# Substitutions in a minibinder against an Lrp/AsnC family regulator

The binder covers a patch of β-strands and adjoining loops on an Lrp/AsnC family transcriptional regulator from Euryarchaeota. It is 77 residues long and meets this surface mainly through two helices.

Target sequence: MIAFILCVVQPGTEEDVIEKISNMKNVIEVHELYGEYDMIVKVNVKELGELDILTSSIRRVPGVQMSSTMIKK

Starting binder sequence: NNESSGPIKVIVEMDDPEKAANYESILNEMLEDFGGITYEEAEQVFELFLDIQGYAGNYDLELIDDNIFRITIREDQ

All structures and effects on binding described here are computed, and none has been tested experimentally. Each variant is made from, and compared with, the template, meaning the best binder so far.

## 1. Q53Y

In helix 2 of the binder, Gln53 rests against target Leu33 and hydrogen-bonds to the backbone of target Tyr34 and Tyr37. Q53Y is of interest because it is predicted to impair binding severely. The variant cannot be placed reliably on the target, perhaps because a bulky ring cannot reproduce the amide's bonds to this loop.

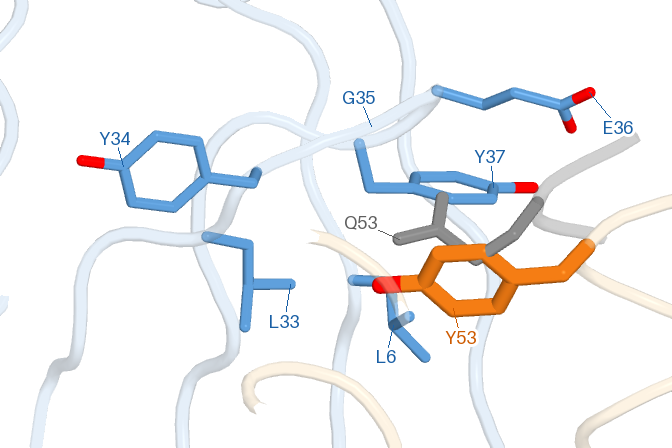
Q53Y, with the old side chain in gray, the new one in orange, and target residues, including Leu33, Tyr34 and Tyr37, in blue. Each close-up shows one of several predicted models, with close polar atoms joined by dashes; the text goes by what most predictions agree on, which may be fewer bonds.

## 2. N22S

Binder Asn22, in helix 1, hydrogen-bonds to the target backbone at Glu32 and Tyr34 and touches Leu33 and Tyr34. The predicted interaction suffers with N22S. No dependable binding arrangement emerges; serine may be too short to bridge the same backbone groups.

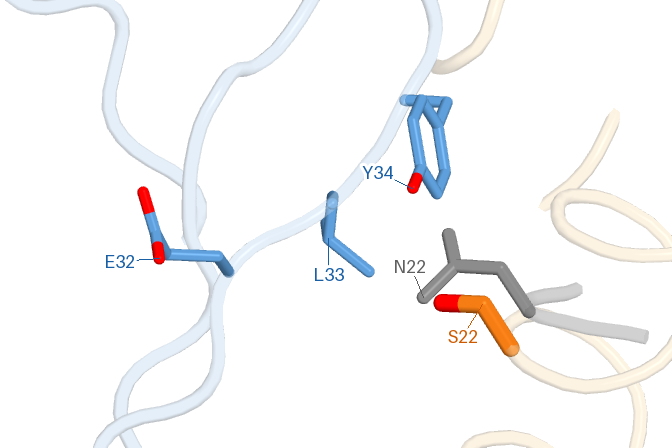
N22S beside target Glu32, Leu33 and Tyr34.

## 3. G54W

Gly54, in a binder loop, only grazes target Glu36. The G54W variant is predicted to perform worse than the template. Its position on the target is uncertain, and the loop may need glycine's small size or backbone freedom.

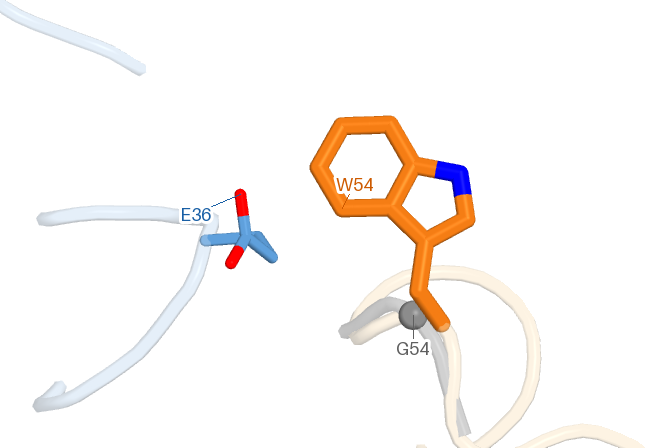
G54W near target Glu36.

## 4. G36P

Binder Gly36, in the loop after helix 1, makes marginal contact with target Lys72. G36P merits attention because it improves predicted binding. The backbone hydrogen bond to target Lys72 passes from binder Gly35 to Pro36, and proline may help by stiffening the loop. G36P is carried forward.

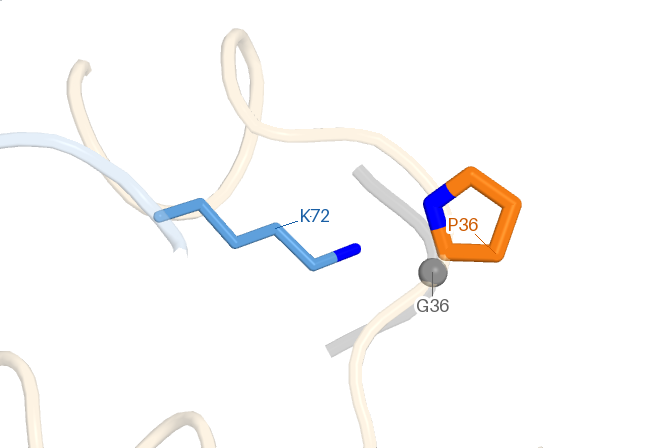
G36P beside target Lys72.

## 5. F34G and E41W

Binder Phe34, at the end of helix 1, lies against target Phe4, Ile71 and Lys72 and makes a backbone hydrogen bond to the lysine, which binder Glu41 brushes from helix 2. The modelled interaction suffers greatly with the pair.

Gly34 makes no lasting contact, while Trp41 meets target Phe4, Met70, Ile71 and Lys72. The binder shifts, and its Asn22 loses its bonds to the target backbone. Trp41 may be filling the vacated site at the expense of alignment, although the two effects cannot be separated.

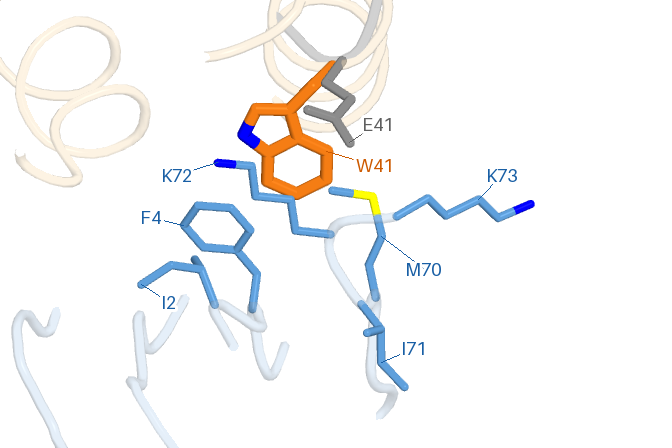
E41W near target Phe4, Met70, Ile71 and Lys72, with the old binder laid onto the new pose.

## 6. D33W

Binder Asp33, in helix 1, touches target Phe4 and forms a salt bridge with target Lys42. The D33W variant is predicted to perform far worse than the template. Trp33 reaches target Ile2, Ile28 and Lys42, but the salt bridge disappears and binder Asn22 and Tyr23 lose part of their hold on the target loop. Added nonpolar contact apparently cannot repay these losses.

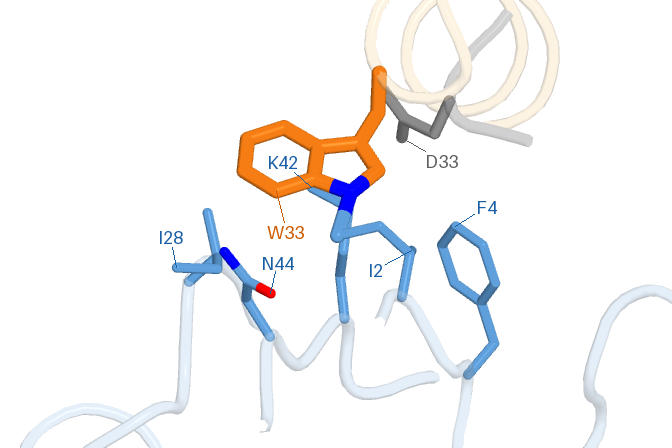
D33W among target Ile2, Phe4, Ile28 and Lys42.

## 7. F49R

From helix 2, binder Phe49 sits on target Leu6, Leu33 and Met70. F49R is notable because it sharply impairs predicted binding. No reliable complex is obtained, consistent with the cost of burying a charge on a hydrophobic patch.

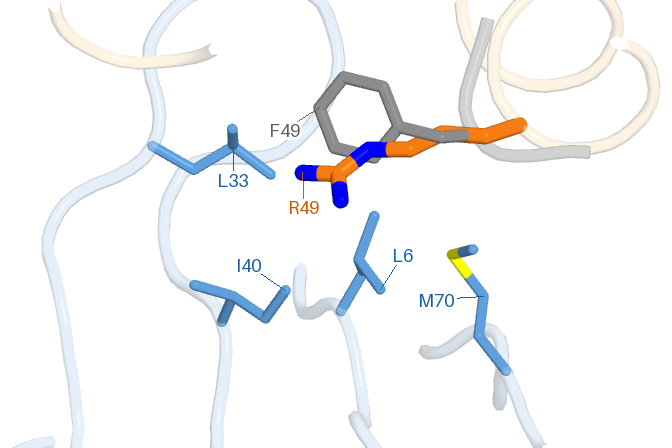
F49R laid onto the earlier design's pose, near target Leu6, Leu33, Ile40 and Met70.

## 8. E18K

Binder Glu18, early in helix 1, leans on target Tyr34. The predicted interaction benefits from E18K. Lys18 touches the same residue, so the contacts do not explain the gain, though a positive charge may suit a target segment bearing Glu32 and Glu36. E18K joins the template.

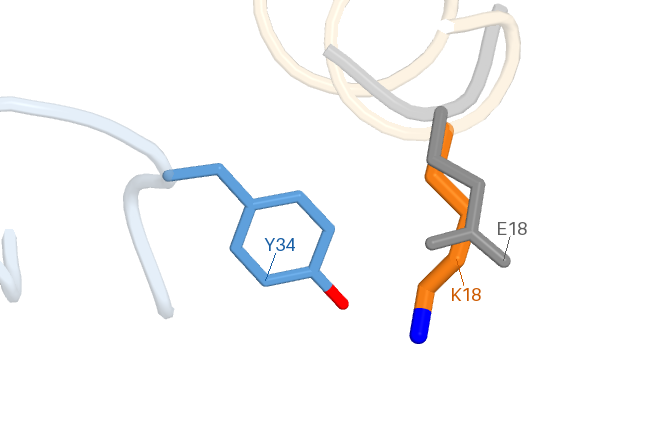
E18K beside target Tyr34.

## 9. N22V

In the template, Asn22 still bonds to the backbone of target Glu32 and Tyr34. The N22V variant is expected to bind far more weakly than the template. Val22 retains only the contact with target Tyr34, and other helix 1 contacts fall away. Valine's side chain cannot hydrogen-bond, which, together with N22S, suggests a need for both polarity and reach.

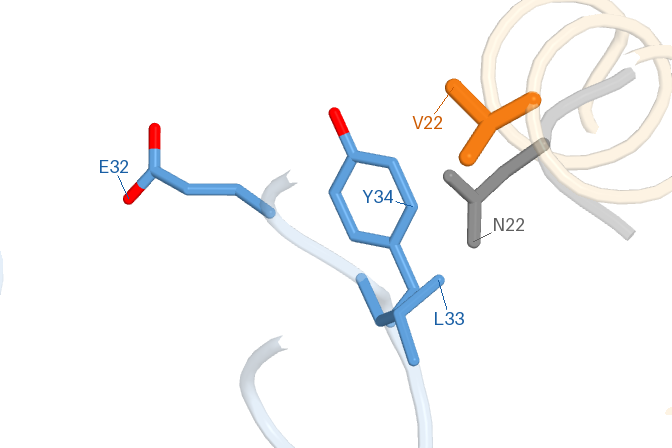
N22V with target Glu32, Leu33 and Tyr34.

## 10. I52T

Binder Ile52, in helix 2, nestles against target Tyr37, Ser68 and Met70. I52T deserves a look because it greatly impairs computed binding. Thr52 touches target Leu6 and Tyr37 but leaves Ser68 and Met70, and binder Gln53 loses its bond to the target Tyr34 backbone. The smaller, more polar side chain probably fills this site poorly.

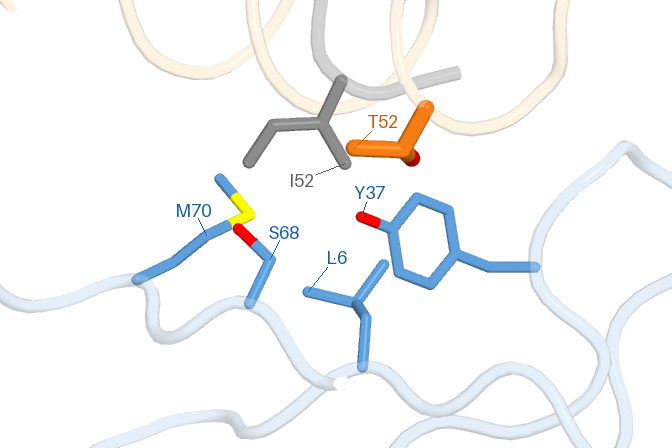
I52T among target Leu6, Tyr37, Ser68 and Met70.

## 11. N22H and D33F

Binder Asn22 holds the target backbone at Glu32 and Tyr34, while binder Asp33 pairs with target Lys42. The predicted interaction suffers heavily when both are replaced. The variant has no well-defined placement. Each substitution plausibly disrupts a polar anchor, but their shares of the loss are unknown.

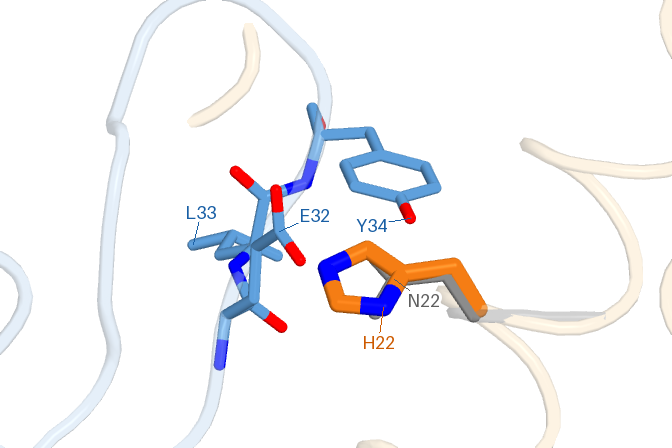
N22H near target Glu32, Leu33 and Tyr34, with the variant laid onto the earlier design's pose.

## 12. E29H

Binder Glu29, in helix 1, hydrogen-bonds to target His31 and forms a salt bridge with target Lys42, but lies near the like charge of the target's own Glu29. The E29H variant is predicted to perform far worse than the template. His29 has no stable partner, suggesting that glutamate's attractions outweigh the repulsion.

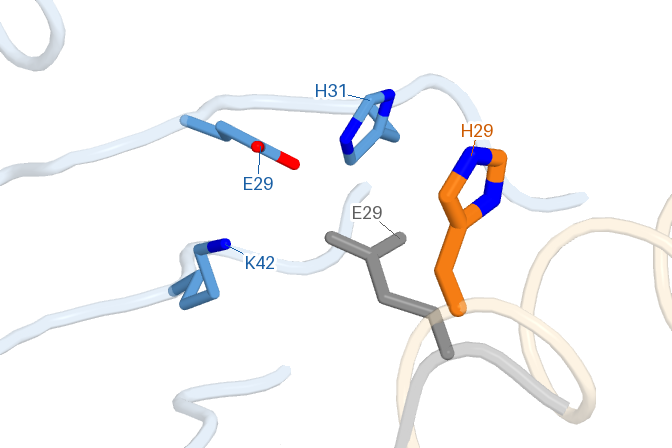
E29H facing target Glu29, His31 and Lys42.

## 13. I37Y and L48V

Ile37, in a binder loop, contacts target Lys72, and Leu48, in binder helix 2, contacts target Met70. The pair is of interest because it impairs predicted binding. Val48 still touches the methionine, but Tyr37 disengages and binder Pro36 loses its bond to target Lys72. A disturbed loop could be responsible, though neither substitution is tested alone.

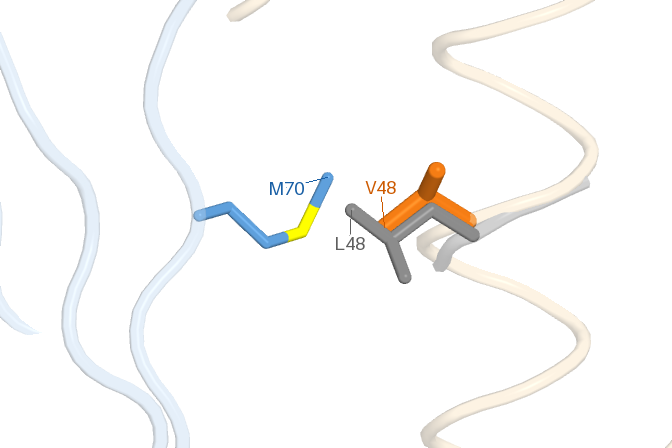
L48V beside target Met70.

## 14. L48E

Binder Leu48, resting on target Met70, is now replaced on its own. The predicted interaction benefits greatly from L48E. Glu48 keeps that contact, while binder Glu29 gains one with target Phe4 and binder Phe34 one with target Ile71. Glutamate's methylene groups may cover the methionine while its charge complements nearby target Lys73. L48E is carried forward.

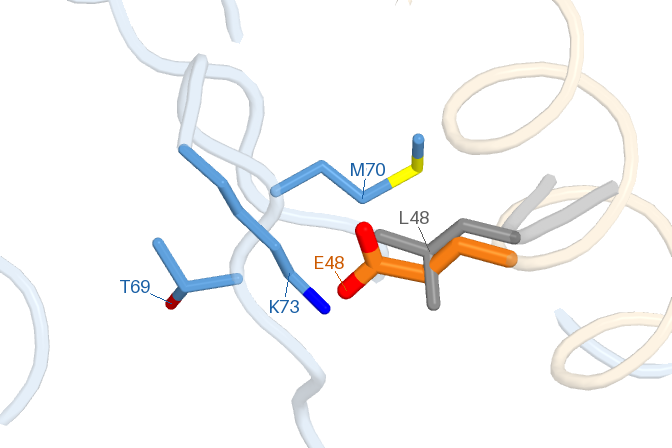
L48E with target Thr69, Met70 and Lys73.

## 15. I52E

In this template, Ile52 touches target Leu6, Tyr37, Ser68 and Met70. The I52E variant is predicted to bind less well than the template. Glu52 hydrogen-bonds to target Tyr37 and Ser68 but gives up Leu6 and Met70. As with threonine, polarity seems a poor exchange for hydrophobic fit.

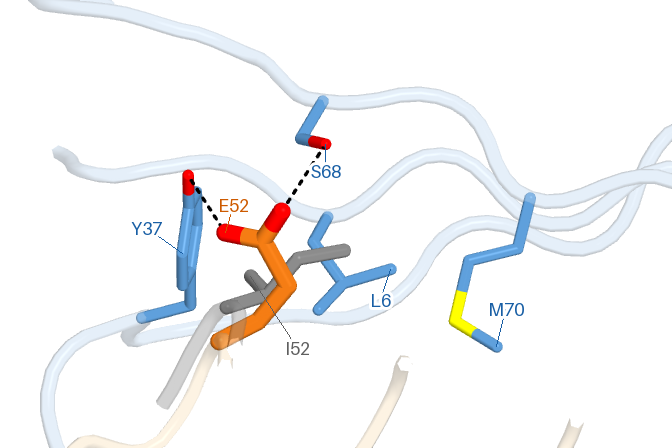
I52E among target Leu6, Tyr37, Ser68 and Met70.

## 16. Q44E

Binder Gln44, in helix 2, has no persistent contact with the target. Q44E merits attention because it leaves predicted binding essentially unchanged. Glu44 only skims target Lys73, probably too loosely for the charge to matter. The template keeps Gln44.

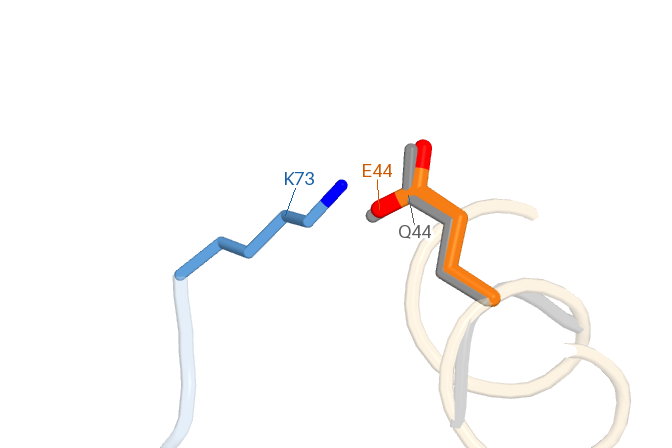
Q44E near target Lys73.

## 17. M30F

Binder Met30, in helix 1, lies against target Phe4 and Met70. The modelled interaction suffers severely with M30F. Phe30 keeps both partners and adds target Ile40, so the contacts do not account for the loss. A rigid ring may fit less comfortably than flexible methionine.

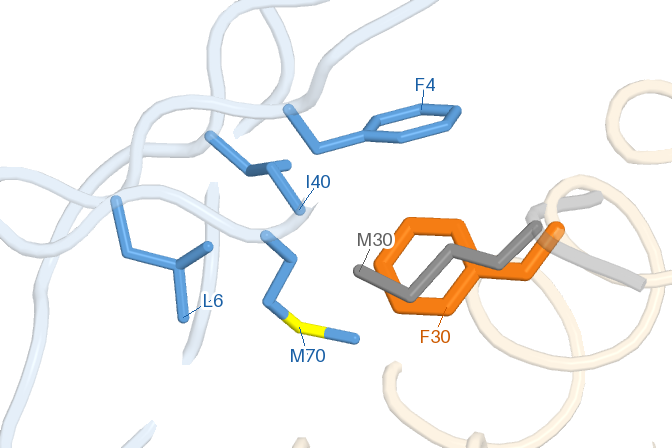
M30F with target Phe4, Leu6, Ile40 and Met70.

## 18. F34V

Binder Phe34 covers target Phe4, Ile71 and Lys72. The F34V variant is predicted to perform far worse than the template. Val34 reaches only the lysine, and binder Lys19, Glu29 and Pro36 also lose contacts. Valine appears too small to span the site.

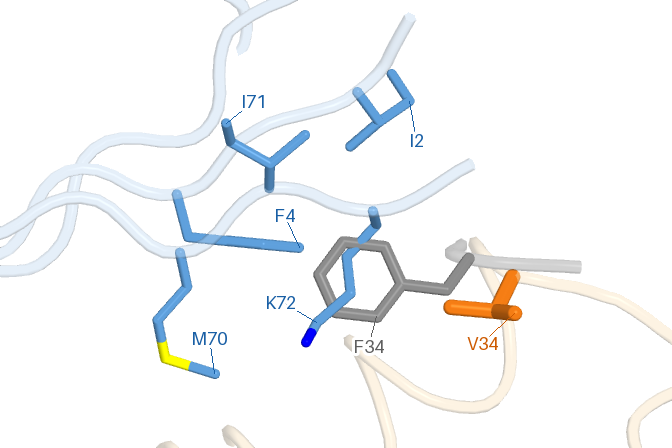
F34V near target Phe4, Ile71 and Lys72.

## 19. F34W and V45I

Binder Phe34 again starts against target Phe4, Ile71 and Lys72, while Val45, in binder helix 2, lightly brushes target Met70. The pair is notable because it improves predicted binding.

Trp34 keeps the old partners, adds target Met70 and hydrogen-bonds to the target Ile2 backbone. It also takes over from binder Pro36 the backbone bond to target Lys72. Ile45 remains peripheral. The larger ring and its NH donor offer a plausible explanation, but neither substitution is isolated. Both are retained.

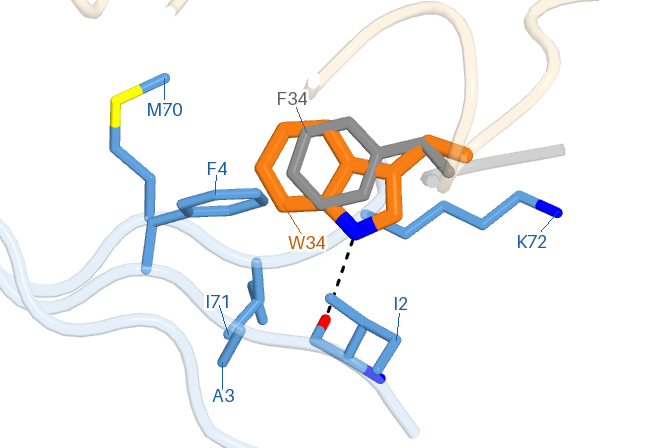
F34W among target Ile2, Phe4, Met70, Ile71 and Lys72.

## The final design and what the target favors

The best design carries E18K, F34W, G36P, V45I and L48E. Its interface is modelled with confidence, and it is predicted to bind far better than the starting binder.

Final binder sequence: NNESSGPIKVIVEMDDPKKAANYESILNEMLEDWGPITYEEAEQIFEEFLDIQGYAGNYDLELIDDNIFRITIREDQ

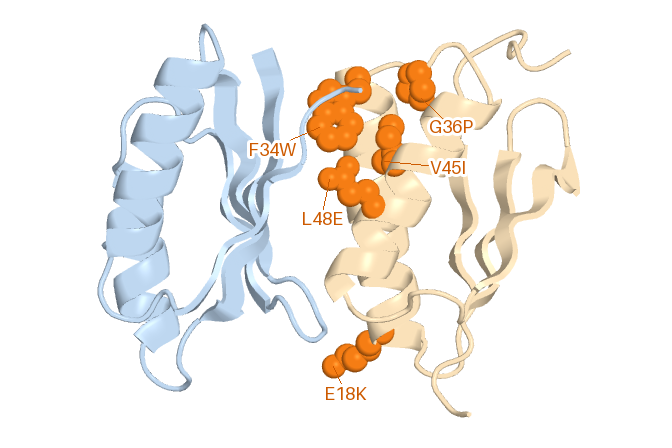
The final complex, with the target in pale blue, the binder in pale orange and side chains that differ from the start as orange spheres.

The predictions favor a hydrophobic center over target Phe4, Leu6, Leu33 and Met70. The binder supplies it with a flexible methionine at 30, a large aromatic at 34, phenylalanine at 49 and isoleucine at 52.

Around this center, they favor matched polar groups. The binder's amides at 22 and 53 hydrogen-bond to the target backbone between Glu32 and Tyr37. In the final model, its acids at 29 and 33 form salt bridges with target Lys42, and its Glu48 forms one with target Lys73. At the edges, the binder does better with lysine at 18 and proline at 36.

The predictions disfavor shrinking binder position 34, placing charge at 49 or polarity at 52, and replacing those amides or the acids facing target Lys42. Aromatic bulk suits positions 34 and 49, but the rings tried at 30, 33, 53 and 54 are all expected to weaken binding.